User: What is the target, and where does the binder sit?

Expert: It is a bacterial PqqD family protein. The modelled site spans strands, neighbouring loops and one side of a helix.

User: Here is the target: MLNTVYAKHPDMVGRRIADELILVPISREVGEIDSLYVLSDVGARIWDLIDGRPLEQVRDSIVEEFEVNEATAEEDLTVLIEQLKEIGAIRELA

And the starting nanobody: EVQLVESGGGLVQPGGSLRLSCAASGFTFSKYFMSWVRQAPGKGLEWVATIGRSGKHADYVDSVKGRFTISRDNAKKSLYLQMNSLRAEDTAVYYCAKVQGVGSKRGYRGQGTLVTVSS

The predicted pose of the binder on its target:
């Protein structure tokens, strides 16, 4: 899990509104837009950090920047990654 | 039950204006970001604008910036879209949409209101 690398799906664009991020699908096919999603400030930061780095480094950055313990950061990161995968916002890199 | 009911659509000439409204019920309106999306005939859905919970922050697709203004009234549980300088390419069914947390599987849109921009 933590040595896994993800990339953002090219059809999902983040637009920042205040501290939060709206994930906006850029659909090129009819019926692919299901919902618009909002990420909290922590989630928005995780989204920014999904740039090819291992999830361990993402977790470490969250621990430092948000002053949360490692276990909490890892749990929240795992949940968010699964949610982003489910809506098709990220994909696992080989 | 979440309900979103759009109104205010109609036929307008290019360069004209319309104001769309969306009445929301069945959820705590002020807790959610709200959006407008639109669907032109034979096309997919296009995001138009999103407004934050308090109404103080908003963003727009580039093609409508400077012409459209999203607003909300939390006391009335209502979302608005002021559309000025309308163009033929703005012709679409416009939908009010509740923005979800990323863990939610269900999106909510109303039935839509048709805007036709034609000579």

How should I read the results?

Expert: All structures and binding effects are computational predictions, with no experimental measurements behind them. Numbering is sequential along each chain, without an antibody scheme. Each candidate makes replacements in the best binder so far, the incumbent, and is compared with it.

User: Binder Val99 in CDR3 rests against target Leu36, Tyr37 and Val38. Is V99G beneficial, detrimental or neutral?

Expert: Strongly detrimental, by prediction. No reliable bound arrangement emerges. Glycine probably removes useful hydrophobic packing and loosens the loop.

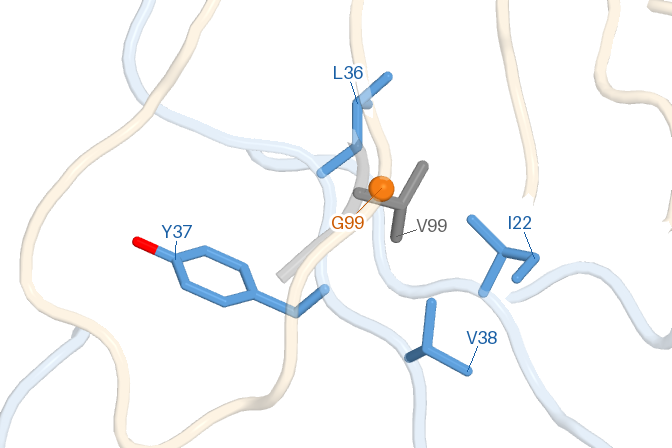
V99G beside target Leu36, Tyr37 and Val38, with the old side chain gray, the new orange and target residues blue. Dashes in these pictures mark polar contacts in a single prediction; some don't hold up in repeat predictions, and the text doesn't count them.

User: In CDR2, Arg53 forms a salt bridge with target Glu20, and His57 touches target Ala18. What does R53K/H57D/V99I do to affinity?

Expert: It reduces predicted affinity. The binder's placement is uncertain, and no single replacement can be blamed.

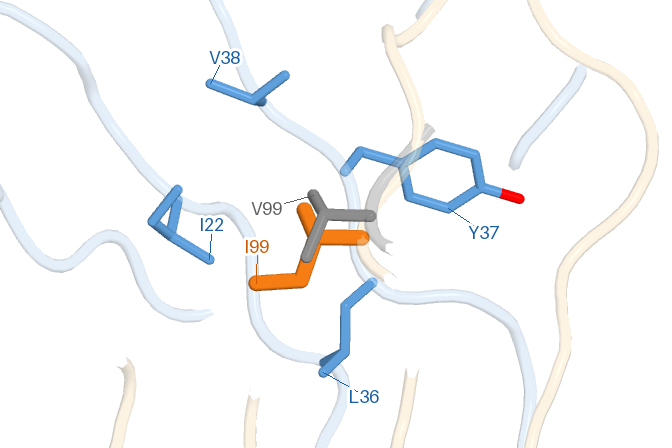
V99I near target Ile22, Leu36, Tyr37 and Val38.

User: Asp59 in CDR2 pairs with target Arg15 and touches target Ile17. Is D59S worth pursuing?

Expert: Not for binding, which is predicted to be about unchanged, so Asp59 stays. Serine keeps the Ile17 contact without the salt bridge, suggesting that this charge pair adds little.

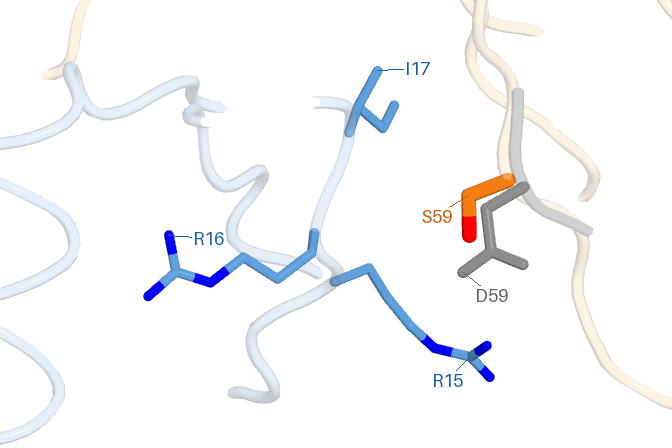
D59S near target Arg15, Arg16 and Ile17.

User: Give a verdict on H57D alone, beside target Ala18: tighter, looser or the same?

Expert: Tighter in the model, and it becomes the incumbent. Aspartate still touches Ala18, while binder Trp47 gains a backbone hydrogen bond with target Pro25 and other packing shifts. The local contact does not explain the gain, but the earlier triple's loss now points toward R53K or V99I.

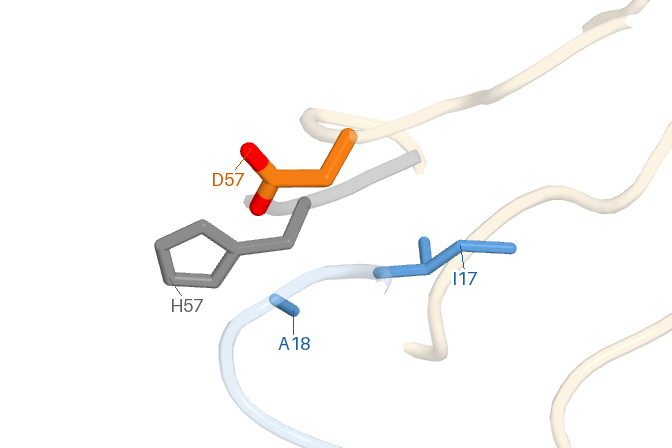
H57D beside target Ile17 and Ala18.

User: Phe33 in CDR1 lies against target Ile17, Glu20 and Ile22. Would F33R strengthen the grip?

Expert: No, the predicted grip weakens greatly, with no dependable docking. Despite nearby Glu20, the isoleucines probably make this a poor home for a charge.

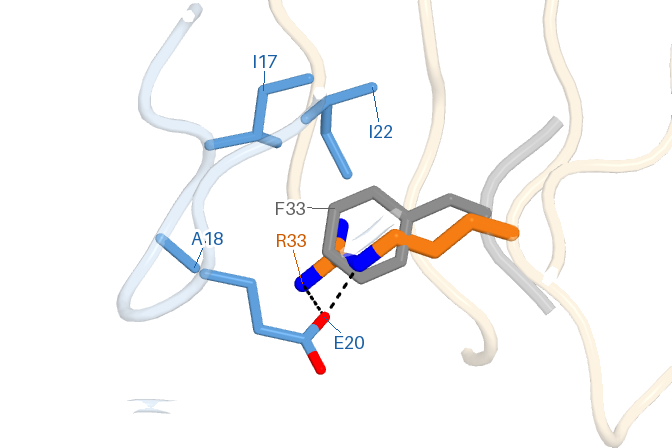
F33R near target Ile17, Glu20 and Ile22.

User: In CDR3, Gly101 grazes target Tyr37 and Val38, and Gly107 grazes target Ser35. Binder Val102 contacts target Tyr37, Leu39 and Gln83, with a backbone bond to Val38. Does G101E/V102I/G107Q make a weaker binder?

Expert: No, a stronger one by prediction, and all three carry forward. Ile102 additionally reaches target Leu80, Glu101 rests on target Val38, and Gln107 on target Ser35. Fuller packing may explain the gain, though the contributions are not separated.

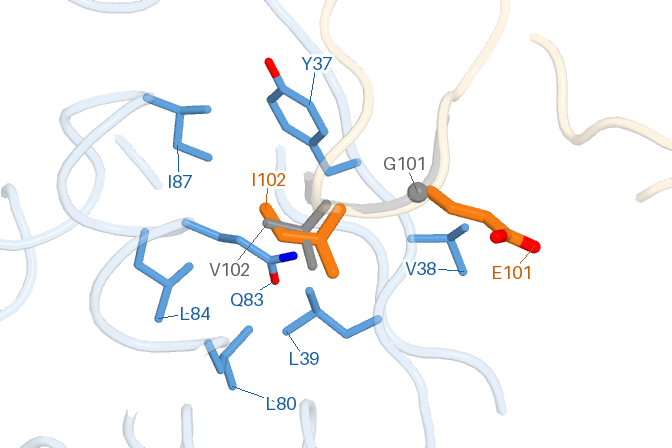
V102I and G101E near target Tyr37, Val38, Leu39 and Leu80.

User: Binder Arg53 pairs with target Glu20. In CDR3, Gln100 bonds backbone to backbone with target Val38, and Gly103 brushes target Gln83. Which label fits R53T/Q100R/G103Y: beneficial, detrimental or neutral?

Expert: Heavily detrimental in the prediction, which finds no convincing complex. A lost charge pair or a crowded loop could be responsible.

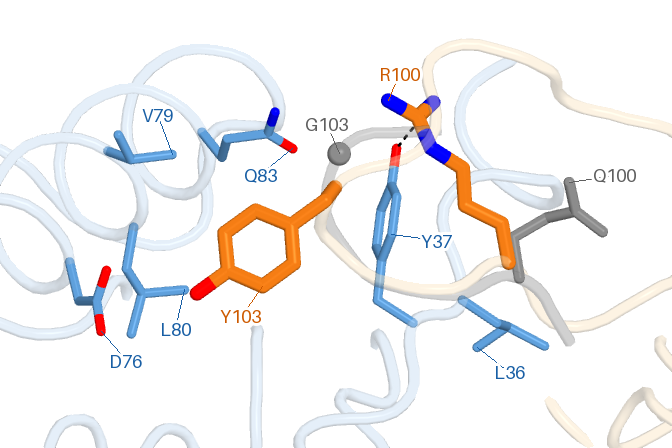
Q100R and G103Y near target Leu36, Tyr37, Leu80 and Gln83.

User: Binder Phe33 contacts target Ile17, Glu20 and Ile22, while Glu101 and Gln107 meet target Val38 and Ser35. What does F33L/E101P/Q107G do to affinity?

Expert: It leaves predicted affinity about level, and the incumbent stays. Leu33 keeps only target Ile17, Pro101 makes glancing contact, and Gly107's backbone bonds to target Ser35. This hints that Ile102 mattered most in the earlier gain, although effects could cancel here.

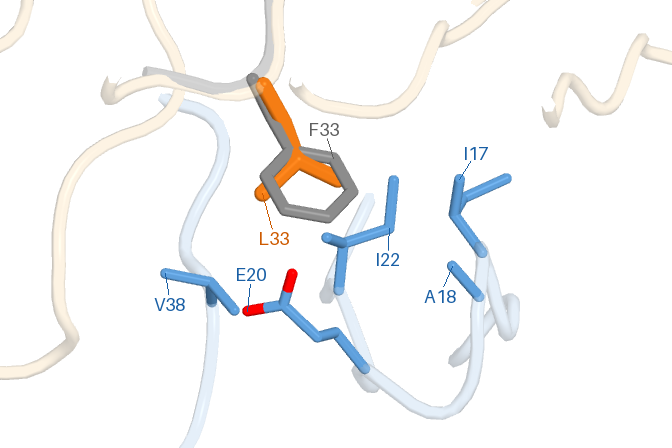
F33L near target Ile17, Glu20, Ile22 and Val38.

User: Binder Ser35 in CDR1 skims target Leu36, Arg53 pairs with target Glu20, and Val99 covers target Leu36 through Val38. Is S35G/R53S/V99P worth pursuing?

Expert: No, it is predicted to bind far worse. Gly35 still skims the target, Ser53 has no lasting contact, and Pro99 keeps only target Leu36. Proline may fit this strand poorly, but it is not tested alone.

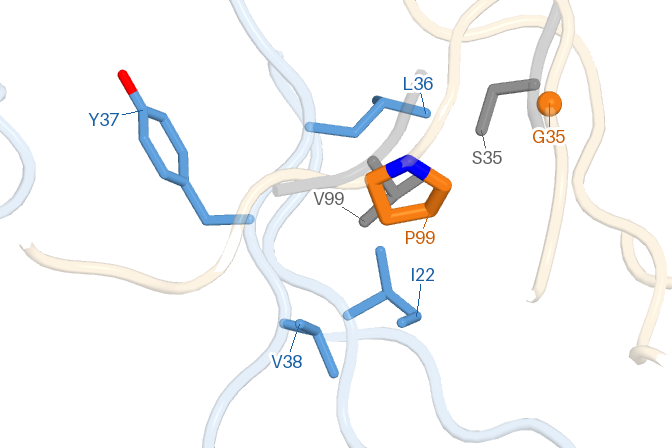
V99P and S35G near target Leu36, Tyr37 and Val38.

User: In CDR3, Ile102 sits between the target's strand and helix, Gly103 brushes target Gln83, and Lys105 pairs with target Glu86. Is I102Y/G103Y/K105R tighter, looser or the same?

Expert: Much looser, as computed. All three positions keep their partners, so the contacts do not explain it. Two bulky rings might strain the loop.

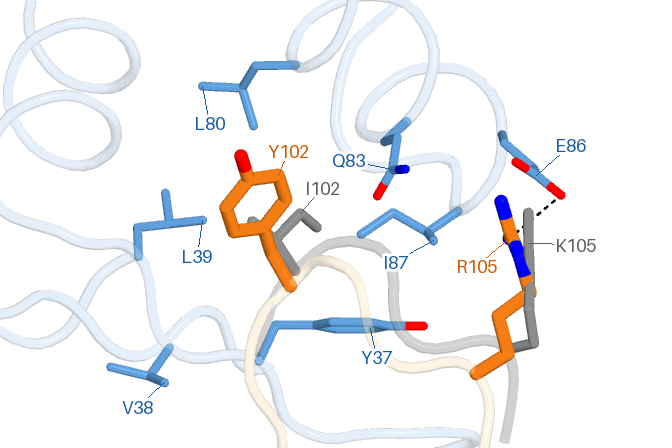
I102Y and K105R near target Tyr37, Leu39, Gln83 and Glu86.

User: Gly52 in CDR2 just reaches target Ile17, and binder Lys105 has its salt bridge to target Glu86. Would G52Q/K105Q strengthen the grip?

Expert: No, it sharply weakens the modelled grip. Gln52 only grazes target Ile17 and Ala18, Gln105 hydrogen bonds to Glu86, and binder Trp47 loses target Pro25. Losing both the charge pair and that framework contact may be costly.

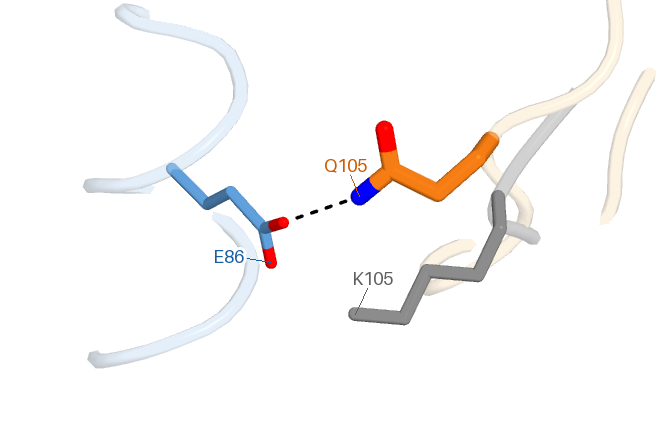
K105Q beside target Glu86.

User: With binder Gly52 near target Ile17, and Gln100 bonded to target Val38, does G52L/Q100E make a weaker binder?

Expert: No, a stronger one is predicted, and it becomes the incumbent. Leu52 settles against Ile17, and Glu100 keeps the backbone bond. Binder Asp62 gains a salt bridge with target Arg15, while binder Arg53 loses its own. Leucine plausibly suits the hydrophobic Ile17, but either replacement could drive the gain.

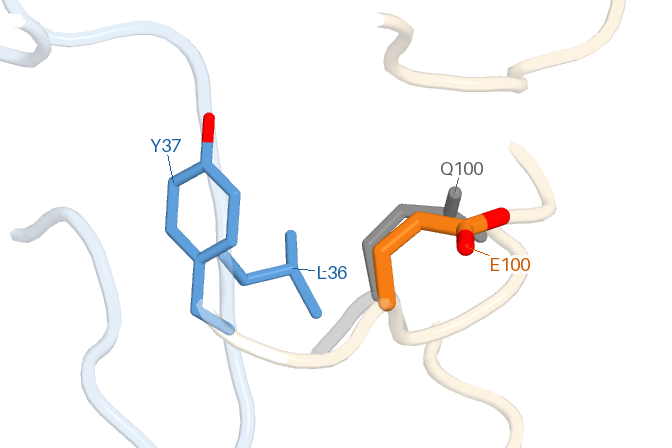
Q100E beside target Leu36 and Tyr37.

User: Binder Phe33 now contacts target Glu20, Ile22 and Val38, and Val99 contacts target Tyr37 and Val38. Is F33L/V99K beneficial, detrimental or neutral?

Expert: Severely detrimental by prediction, leaving the binder without a trustworthy placement. Leu33 is tolerated in an earlier combination, so lysine's charge against a hydrophobic surface is the likelier cause.

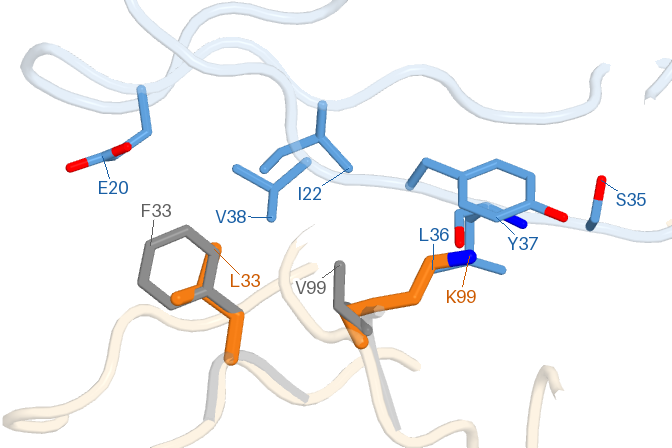
V99K and F33L laid onto the earlier design's pose, near target Ile22, Tyr37 and Val38.

User: Alongside that Phe33 packing, binder Asp59 meets target Arg15 and Ile17, and Glu100 bonds to target Val38. What does F33P/D59Q/E100S do to affinity?

Expert: It greatly reduces computed affinity. Pro33 hardly reaches the target and Gln59 loses the salt bridge, although Ser100 adds a backbone bond to target Leu36. Binder Leu45 and Trp47 lose their backbone bonds to the target, which, with the missing ring, may account for the drop.

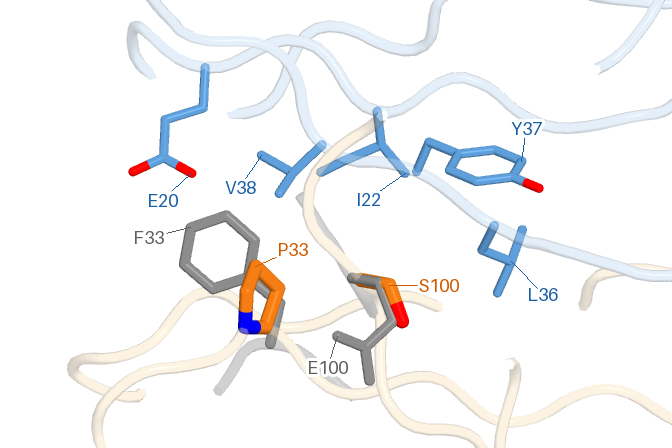
E100S and F33P near target Glu20, Ile22, Leu36 and Val38.

User: Binder Ser35 and Gly103 lightly touch target Leu36 and Gln83, and Asp59 pairs with target Arg15. Is S35F/D59H/G103N worth pursuing?

Expert: No, expect far worse binding. No clear binding mode is found. Enlarging two small residues may crowd the interface, but the cause is unresolved.

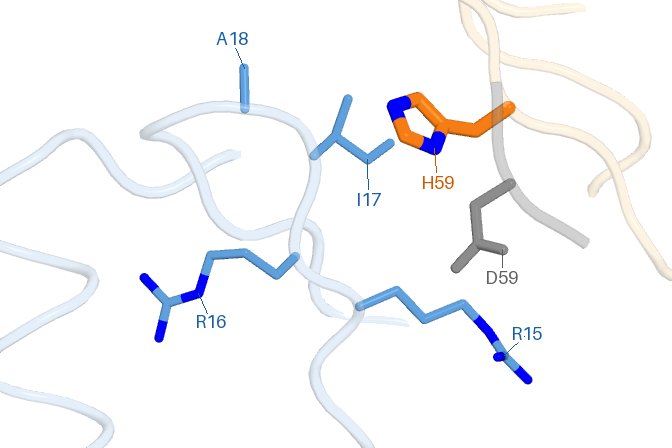
D59H near target Arg15, Arg16, Ile17 and Ala18.

User: Thr50 in CDR2 touches target Ile17, Asp59 pairs with target Arg15, and Ala97 in CDR3 grazes target Leu36. What is the verdict on T50F/D59F/A97V?

Expert: Much looser predicted binding. Phe50 spreads over target Arg15, Ile17, Ile22 and Leu36, Phe59 keeps only target Ile17, and Val97 skims target Ser35. Binder Leu45 loses target Pro25 and Ser27, so the added bulk may displace the framework.

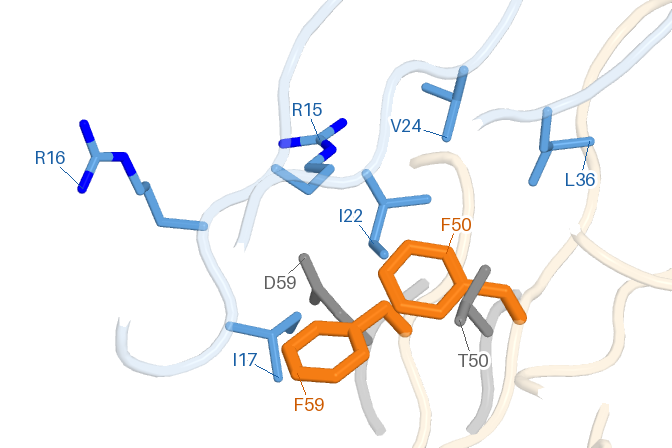
T50F and D59F near target Arg15, Ile17, Ile22 and Leu36.

User: Binder Asp57 touches target Ala18, Ile102 reaches from the target's strand to its helix, and Gln107 meets target Ser35 and Leu36. Does D57H/I102V/Q107G make a weaker binder?

Expert: Yes, weaker in the model. His57 keeps target Ala18, but Val102 loses target Leu80 and Gln83, and Gly107 scarcely makes contact. Shorter reach plausibly contributes, as may undoing the favorable H57D.

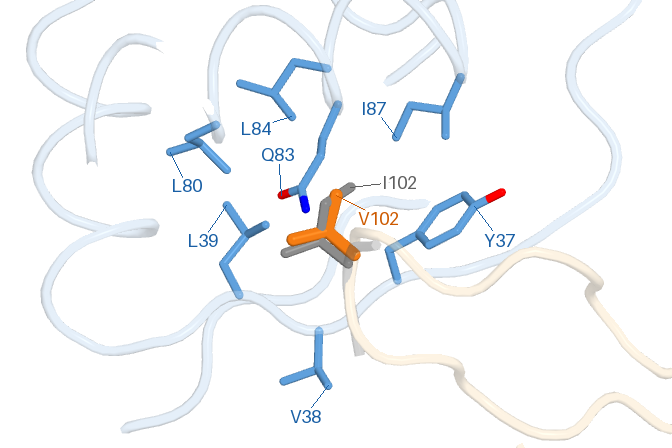
I102V near target Tyr37, Leu39, Leu80 and Gln83.

User: Which design comes out best?

Expert: The one carrying G52L/H57D/Q100E/G101E/V102I/G107Q, predicted to bind far better than the start, with a confidently modelled interface.

Its sequence is: EVQLVESGGGLVQPGGSLRLSCAASGFTFSKYFMSWVRQAPGKGLEWVATILRSGKDADYVDSVKGRFTISRDNAKKSLYLQMNSLRAEDTAVYYCAKVEEIGSKRQYRGQGTLVTVSS

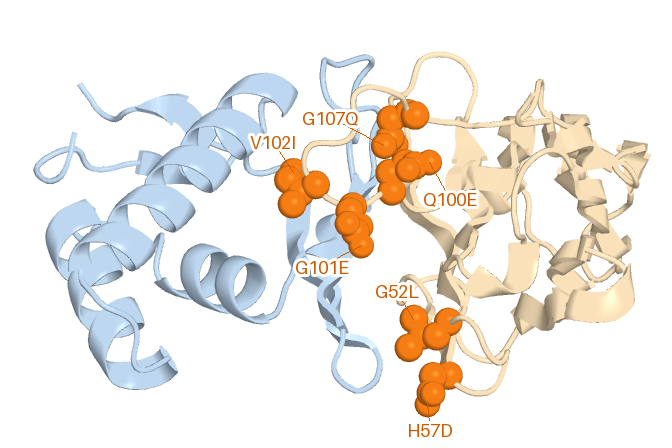
The final complex, with the target pale blue, the binder pale orange and side chains that differ from the start as orange spheres.

User: What does this target want from a binder?

Expert: The predictions favor a CDR3 that bonds to the backbone of target Val38 through binder positions 100 and 102, with moderately sized hydrophobic side chains alongside. Val99 covers target Tyr37 and Val38, and Ile102 spans from that strand to target Leu80 and Gln83.

Around target Ile17 and Ile22, they favor nonpolar binder residues, Phe33 and Leu52, with Asp57 nearby. Only Asp57 shows a benefit in isolation; Leu52, Glu100, Glu101, Ile102 and Gln107 arrive in groups. Framework Leu45 and Trp47 add backbone bonds to target Ser27 and Pro25, while the salt bridges from binder Arg53 and Asp59 appear less important.

The predictions argue against glycine at binder position 99 and arginine at 33. More tentatively, because these come in combinations, they disfavor proline at either position, lysine at 99, and added bulk at 35, 50 or 103.